Researcher: The target is a CoA-binding protein from a Gammaproteobacteria bacterium: MALSVAIIGASHKAQRYAYKAQVMLMDYKHTVFPVSGNGREILGVEGYNSIKQITHPVDTVTFYLNAGLHENIKQDVLSIKPRRIIFNPGTESTKLEQFYQQHGIETLEACTLVMLRTDQFE

The starting design is an 87-residue minibinder: MSLEEKLDRLVRVLEEFFRRRGIEVKAGYNIFPGGYVVIMIGLRHRGRRSRIMIMYDARRHEILSFKLNGEEVPGEEVKRIVRRVLR

Folding the sequences together gives this model.
């Protein structure tokens, strides 16, 4: 099933896991919305410098941004009302997970690449 | 045998372990710089999904964390498999 996915901490650098995740998400035919500090285009897909700029429904938000930086934008993430948020390895925060859960948003501690490779992304 | 070969074997062993118990399973891994490995086991049982996440230090042969649905748990049967196969 094709999902709409916002990538927070997106990167144009091929060595970064966010870049690898974007490649794989697109290979699996998901719609991607890369979000980064400069909002640059990545892999031919228009980018955003704030998640609030995404005017389409977003099913999943996958984070490649540390918890400290994530804290600064949590209200913006909440405002787009995703079904779920994925905390990739190194981005985990019990505090942020509880915040989203209290607003009815599912949180997952998971590796997006492994979810895709093992048919666990849905 | 390389770490990747051992991890491929581990996935097969873990999948068989859960399958024999009537649990639908898909396992995978990712190797990060510095020899850190994330092993992820997706489970489905009675329509419910759950996920085991194991952080493993391949240089020290040490399980750094074992979480079920984000909660640290003992996980001793699975840990024993991990230690045996990756040794």
């Amino acid at each position: 099933m094709a999902l709409s996915v916002a990538i927070i901490g997106a990167s144009h650098k091929a060595q970064r896991y966010a870049y690898k995740a974007q490649v794989m998400l697109m290979d699996y035919k998901h719609t991607v919305f890369p979000v980064s500090g400069n909002g640059r285009e990545i892999l031919g897909v228009e980018g955003y410098n704030s998640i609030k700029q995404i005017t389409h429904p977003v099913d999943t938000v996958t984070f490649y941004l540390n918890a400290g930086l994530h804290e600064n934008i949590k209200q913006d993430v909440l405002s787009i009302k995703p079904r779920r948020i994925i905390f990739n390895p190194g981005t985990e925060s019990t505090k942020l997970e509880q915040f989203y859960q209290q607003h009815g948003i599912e949180t997952l501690e998971a590796c997006t690449l492994v979810m895709l490779r093992t048919d666990q992304f849905e | 045998m390389s770490l990747e070969e051992k991890l491929d074997r581990l996935v097969r062993v873990l999948e068989e372990f859960f399958r024999r118990r009537g649990i639908e399973v898909k396992a995978g891994y990712n190797i990060f710089p510095g020899g850190y490995v994330v092993i992820m086991i997706g489970l489905r049982h009675r329509g419910r999904r759950s996920r085991i996440m194991i952080m493993y230090d391949a240089r020290r042969h040490e399980i750094l964390s074992f979480k079920l649905n984000g909660e640290e748990v003992p996980g001793e049967e699975v840990k024993r498999i991990v230690r045996r196969v990756l040794r």

How does it sit?

Modeller: Every structure and outcome here is computed, not measured. On the binder's first strand, K26, Y29 and I31 make backbone hydrogen bonds to target Q120, R117 and Y17. On its second, V38 rests against target P89, and M40 covers target A110, V114 and M115. On its third, K67 forms a salt bridge with target E109. Each step changes the best design so far and is compared with it; only improvements carry forward.

Researcher: Binder K26 also pairs with target D119, while G28 grazes target V114 and T118, and I41 target Q120. What's the likely effect of K26R+G28R+I41V?

Modeller: Likely a large loss in binding, with no reliable pose. Arginine may not fit where glycine sat.

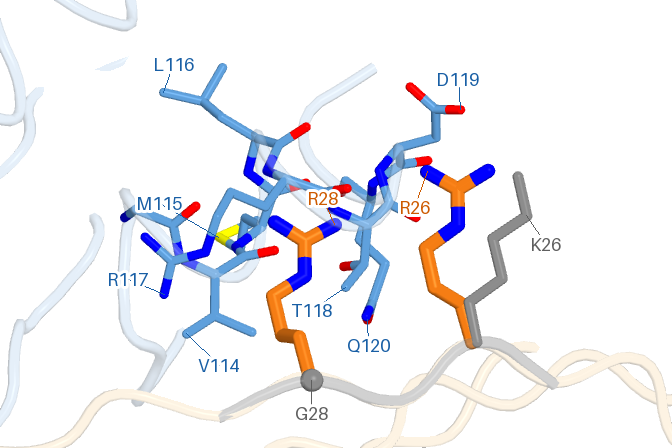
K26R+G28R overlaid on the earlier pose near target V114, T118 and D119, with old side chains gray, new ones orange and target residues blue. Here and below, any dashes link polar atoms that lie close in one sampled model; the text goes by what most predictions agree on, which may be fewer bonds.

Researcher: Binder K26 pairs with target D119, M40 covers the hydrophobic patch, and M53 lies against target E109 and A110. Does K26H+M40I+M53H attach better?

Modeller: No, it is predicted to attach far less well, and its placement is uncertain. Stiffer replacements may lack the necessary reach.

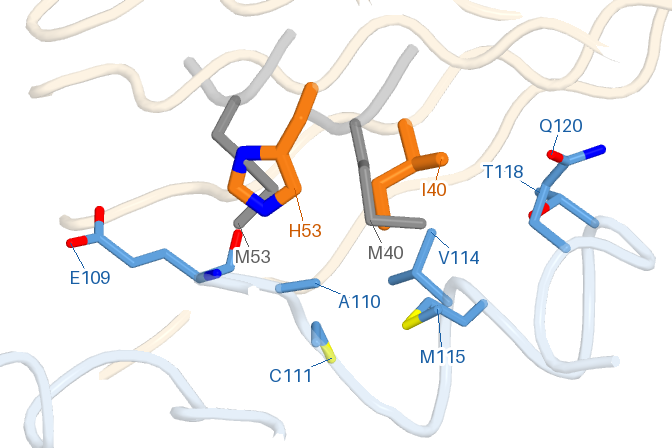
M40I+M53H near target E109, A110, V114 and M115.

Researcher: Binder N30 hydrogen-bonds to target R117, and third-strand R49 brushes target Q120 and E122. Does binding go down with N30D+R49K?

Modeller: Yes, predicted binding goes down. D30 gains a salt bridge to target R117, which may not repay the cost of stripping water from a charge.

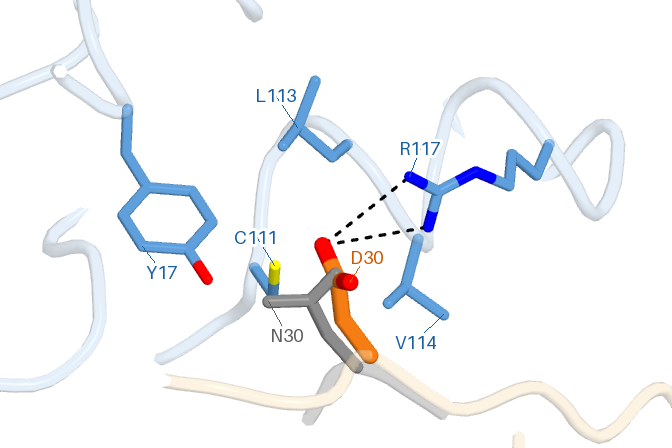
N30D near target L113 and R117.

Researcher: Binder Y29 bonds to target R117, M40 covers the patch, and third-strand R51 skims target L108 through A110. What happens with Y29I+M40L+R51M?

Modeller: Binding probably deteriorates sharply. No dependable pose emerges to show which change matters.

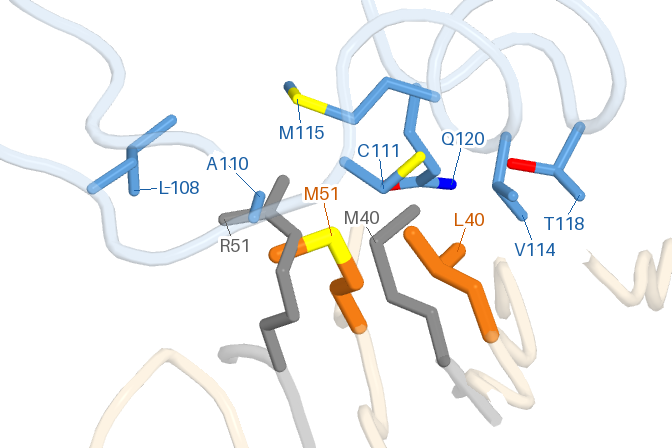
M40L+R51M near target L108, A110 and V114.

Researcher: Binder M40 meets target V114, while I41 and R49 graze target Q120. How would you categorise M40V+I41N+R49H?

Modeller: Strongly affinity-reducing in the prediction, with no settled pose. Valine may underfill the patch, and asparagine may weaken the strand.

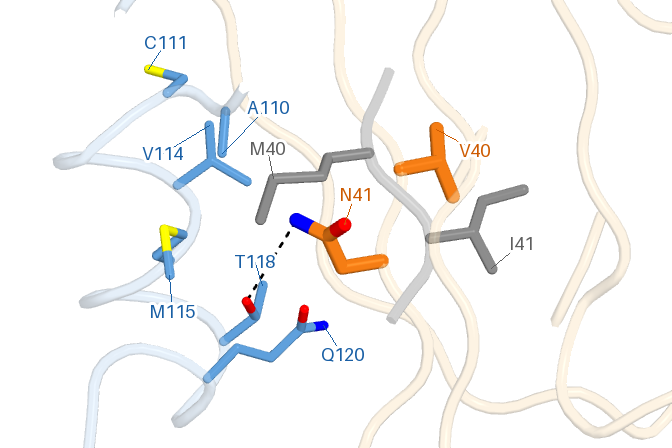
M40V+I41N near target V114, M115 and Q120.

Researcher: Binder N30 bonds to target R117, and R49 brushes target E122. Is N30D+R49D an upgrade or a downgrade?

Modeller: A predicted downgrade. D30 pairs with target R117, but D49 has no lasting contact and binder P33 leaves target Y17. Added negative charge may suit this acidic end of the target poorly.

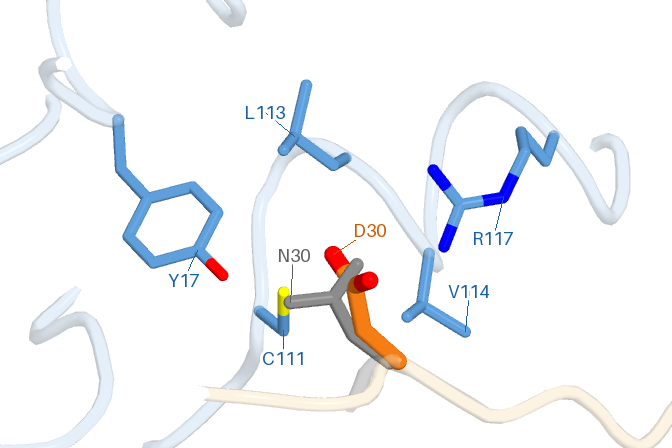
N30D near target Y17 and R117.

Researcher: Binder P33 rests on target Y17, while R49 and R51 lightly touch target Q120. What's the likely effect of P33A+R49M+R51S?

Modeller: Likely a large loss, without a trustworthy pose. Removing both arginines may weaken attraction to target E109 and E122.

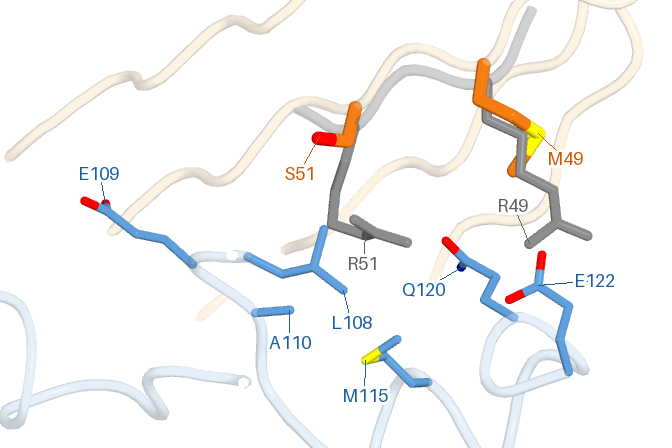
R49M+R51S overlaid on the earlier pose near target E109, Q120 and E122.

Researcher: Binder R51 skims target E109 and A110, where M53 packs. Does R51T+M53I attach better?

Modeller: No, far less well in the model. T51 hydrogen-bonds to target Q120 and I53 meets target L108, but binder P33 and V38 lose target Y17 and P89. The sheet may shift, trading away more useful packing.

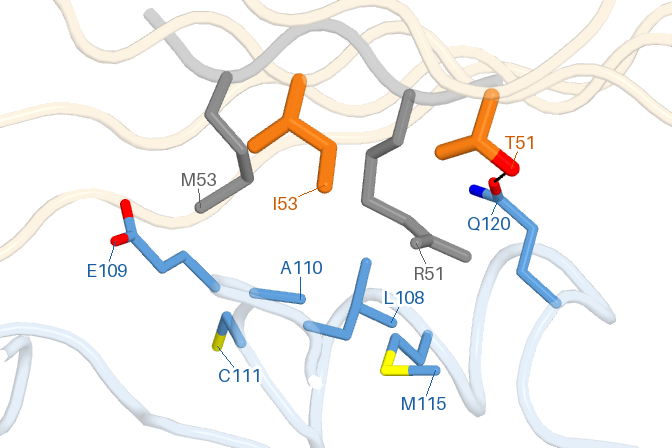
R51T+M53I near target L108 and Q120.

Researcher: Binder A27 grazes target T118, I31 bonds to target Y17, and R44 has no stable contact. Does binding fall with A27G+I31T+R44L?

Modeller: Yes, it is predicted to fall. The contacts are unchanged and don't explain it, though glycine could loosen the first strand.

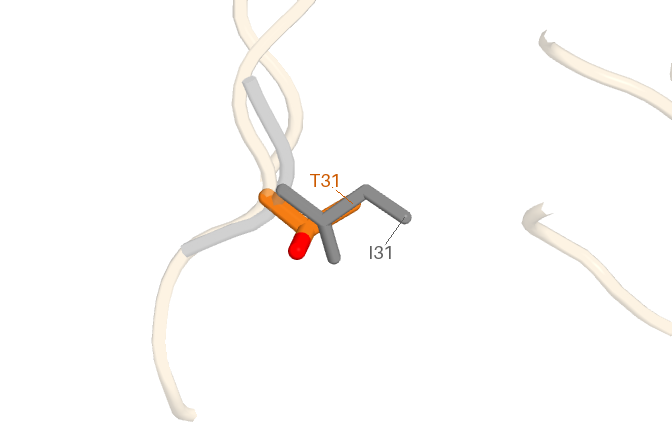
I31T, with no target residue close enough to draw.

Researcher: Binder P33 meets target Y17, while R51 and M53 sit by target E109. What happens with P33K+R51E+M53L?

Modeller: Binding probably deteriorates greatly, and the pose is unresolved. E51 might repel target E109.

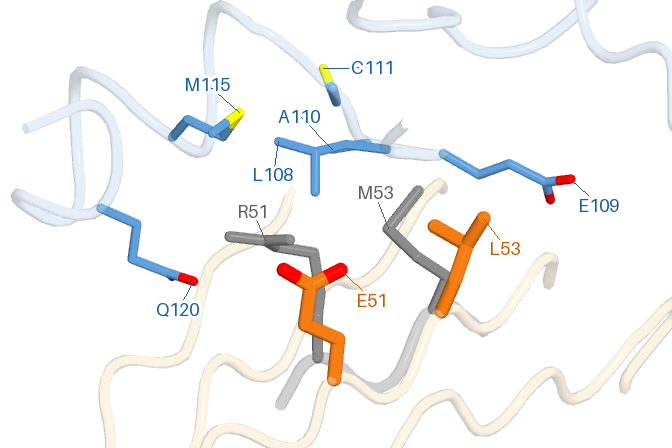
R51E+M53L overlaid on the earlier pose near target E109 and A110.

Researcher: Binder K26 pairs with target D119, G28 grazes target V114, and R51 skims target E109. Which category fits K26Q+G28H+R51Q?

Modeller: Expected to be strongly affinity-reducing, with no reliable placement. Lost positive charges or crowding by histidine could be responsible.

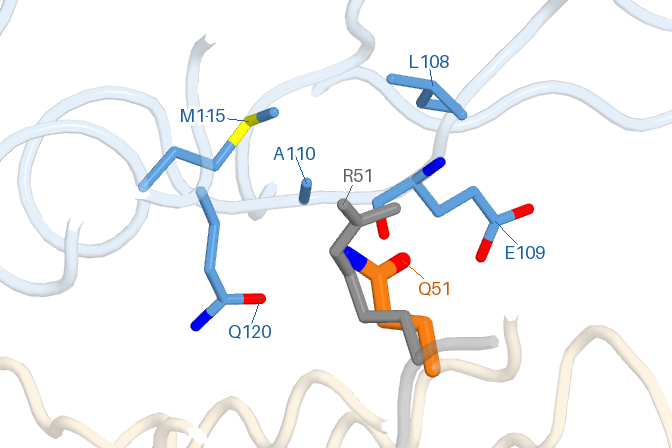
R51Q overlaid on the earlier pose near target L108, E109 and Q120.

Researcher: Binder Y29 bonds to target R117, M40 covers the patch, and R49 brushes target E122. Is Y29L+M40L+R49Q an upgrade or a downgrade?

Modeller: A large predicted downgrade. L29 keeps the backbone bond, L40 trades target A110 for Q120, and Q49 loses touch. These modest shifts don't clearly explain the size of the drop.

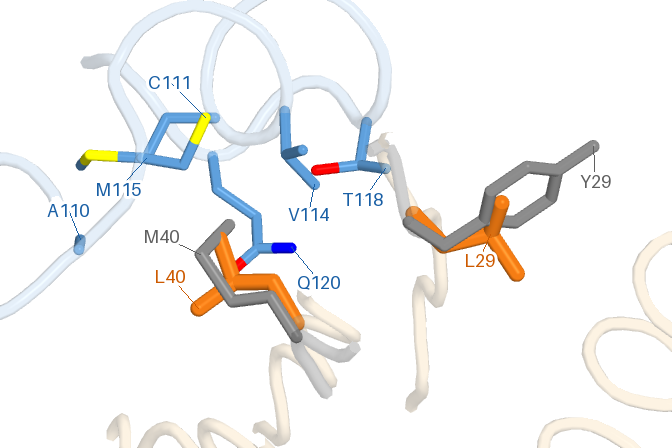
Y29L+M40L near target V114, M115 and Q120.

Researcher: Binder A27 lightly touches target T118, and R49 target Q120 and E122. What's the likely effect of A27S+R49Y?

Modeller: Likely a large loss, leaving the pose uncertain. The arginine's charge may matter more than its light contacts suggest.

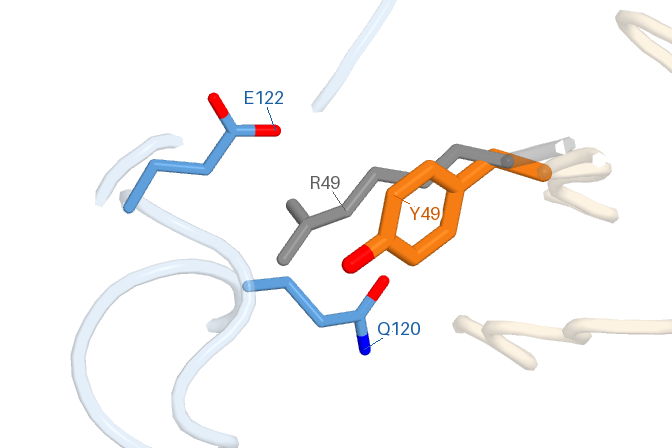
R49Y near target Q120 and E122.

Researcher: Binder I31 bonds to target Y17, and P33 packs against it. Does I31P+P33E attach better?

Modeller: Yes, it is predicted to attach better, so both changes carry forward. P31 keeps the backbone bond, E33 only grazes target Y17, and binder N30 gains packing against target C111. Proline may hold the backbone in a suitable shape, though neither change is tested alone.

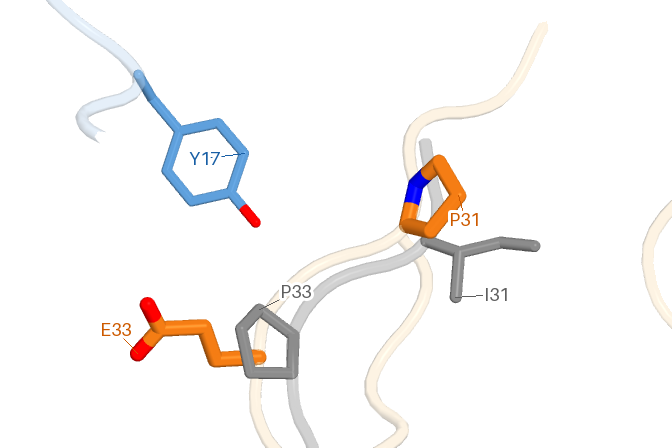
I31P+P33E near target Y17.

Researcher: Binder F32 lies against target Y17 and P89, M40 covers the patch, and R51 now rests on target A110. Does binding drop with F32L+M40A+R51I?

Modeller: Yes, predicted binding drops steeply, with no dependable pose. Smaller side chains probably leave gaps in the hydrophobic interface.

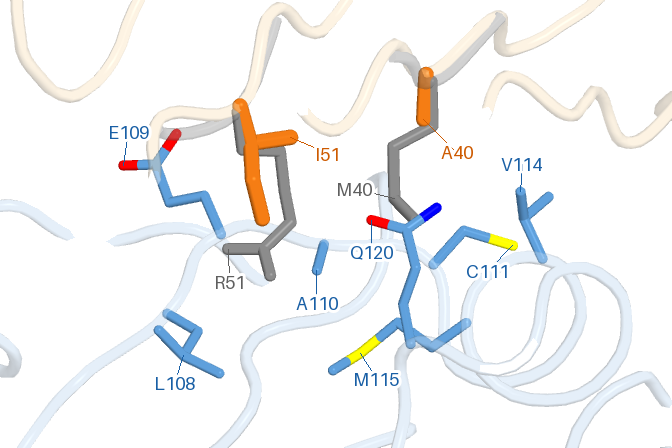
M40A+R51I overlaid on the earlier pose near target A110, V114 and M115.

Researcher: Binder K26 pairs with target D119, and R51 meets target A110. What happens with K26H+R51M?

Modeller: Binding probably deteriorates badly. The placement is unclear, but losing positive charge near target acids is again plausible.

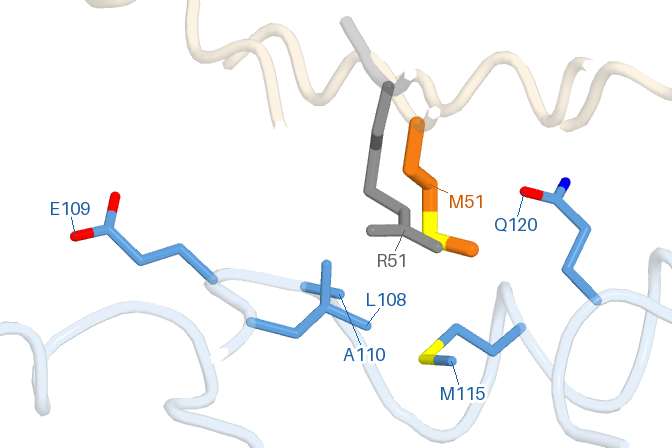
R51M near target E109 and A110.

Researcher: Binder Y29 bonds to target R117, M40 covers the patch, and loop residue G70 grazes target E109. How would you categorise Y29W+M40L+G70N?

Modeller: Predicted to be affinity-enhancing, so all three stay. W29 keeps the backbone bond, and L40 covers target A110 and V114. N70 hydrogen-bonds to the backbone of target T107 and E109, and binder G42 gains a backbone bond to target Q120, although F32 loses target Y17. The added bonds may secure both edges of the interface. M40L also appears in losing steps, so it may simply be tolerated.

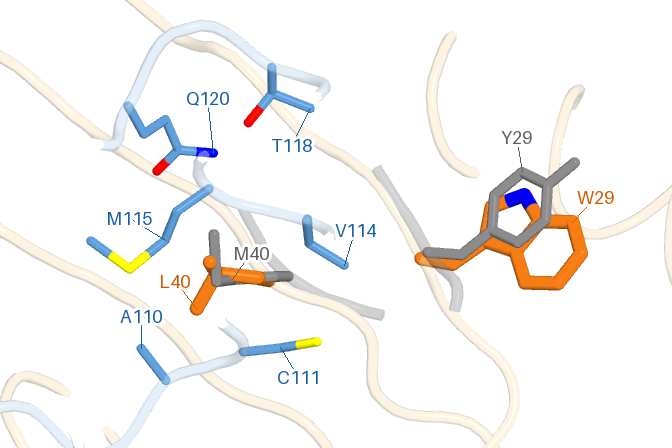
Y29W+M40L near target A110, V114 and T118.

Researcher: Binder M53 now touches target P89, E109 and A110, while second-strand H45 and helical R80 make no lasting contact. Is H45F+M53L+R80A an upgrade or a downgrade?

Modeller: A predicted upgrade, and all three are kept. L53 holds target E109 and A110, while binder F32 regains target Y17 and L40 regains target M115. Leucine may let the sheet settle, or the other changes may help the fold.

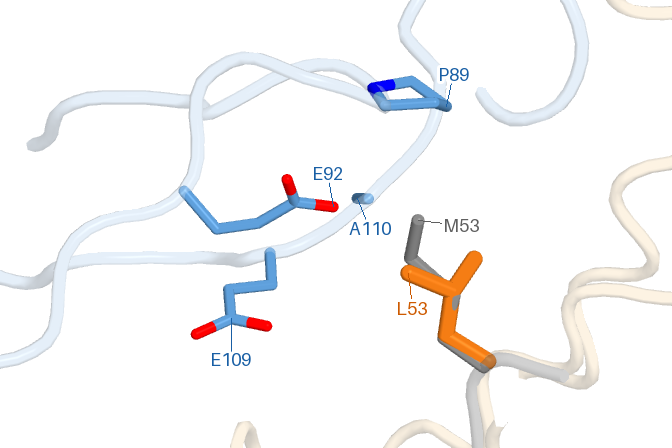
M53L near target P89, E109 and A110.

Researcher: Binder N30 now touches target L113 as well as R117, and R51 rests on target L108. What's the likely effect of N30D+R51K?

Modeller: Likely a large loss, with no reliable pose. Aspartate may be unfavorable beside target L113, and lysine keeps arginine's charge without its broad, flat tip.

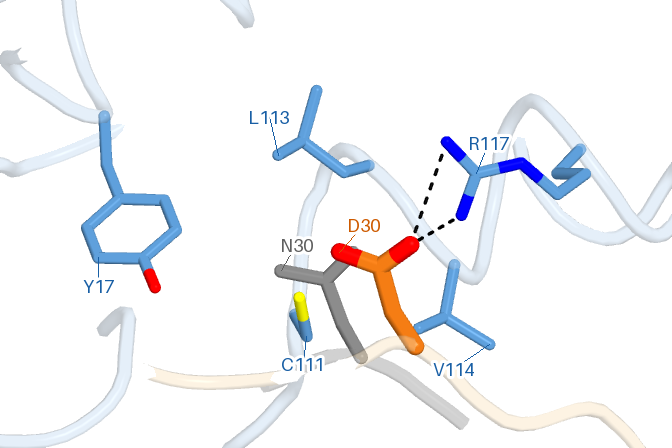
N30D near target C111, L113 and R117.

Researcher: Which design is best overall?

Modeller: The one carrying Y29W+I31P+P33E+M40L+H45F+M53L+G70N+R80A, which has a confidently modelled interface and is predicted to bind far better than the start: MSLEEKLDRLVRVLEEFFRRRGIEVKAGWNPFEGGYVVILIGLRFRGRRSRILIMYDARRHEILSFKLNNEEVPGEEVKAIVRRVLR

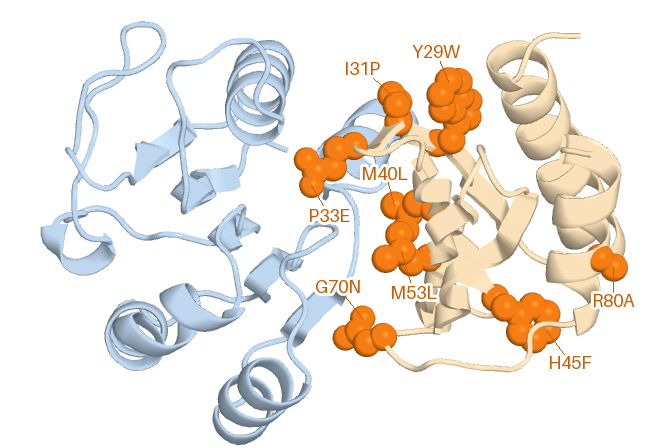
The final complex, with the target pale blue, the binder pale orange and side chains that differ from the start as orange spheres.

Researcher: What does this target want from a binder?

Modeller: The predictions favor a sheet with a hydrophobic center: aromatic F32 against target Y17 and P89, V38 and M55 against target P89, L40 over target A110, V114 and M115, and L53 against target E109 and A110. Around it, they favor backbone bonds from binder positions 26, 29, 31 and 42, with proline accepted at 31, and neutral asparagines at 30 and 70 for hydrogen bonding. Long, positive side chains complete the rim: K26 at target D119, K67 at target E109, R49 at the backbone of target E122, and R51 on target L108.

They disfavor replacing binder K26, R49 or R51, putting aspartate at 30, adding bulk at 28, or using small or beta-branched residues at 40. Every step combines changes, so these preferences for single positions remain inferences.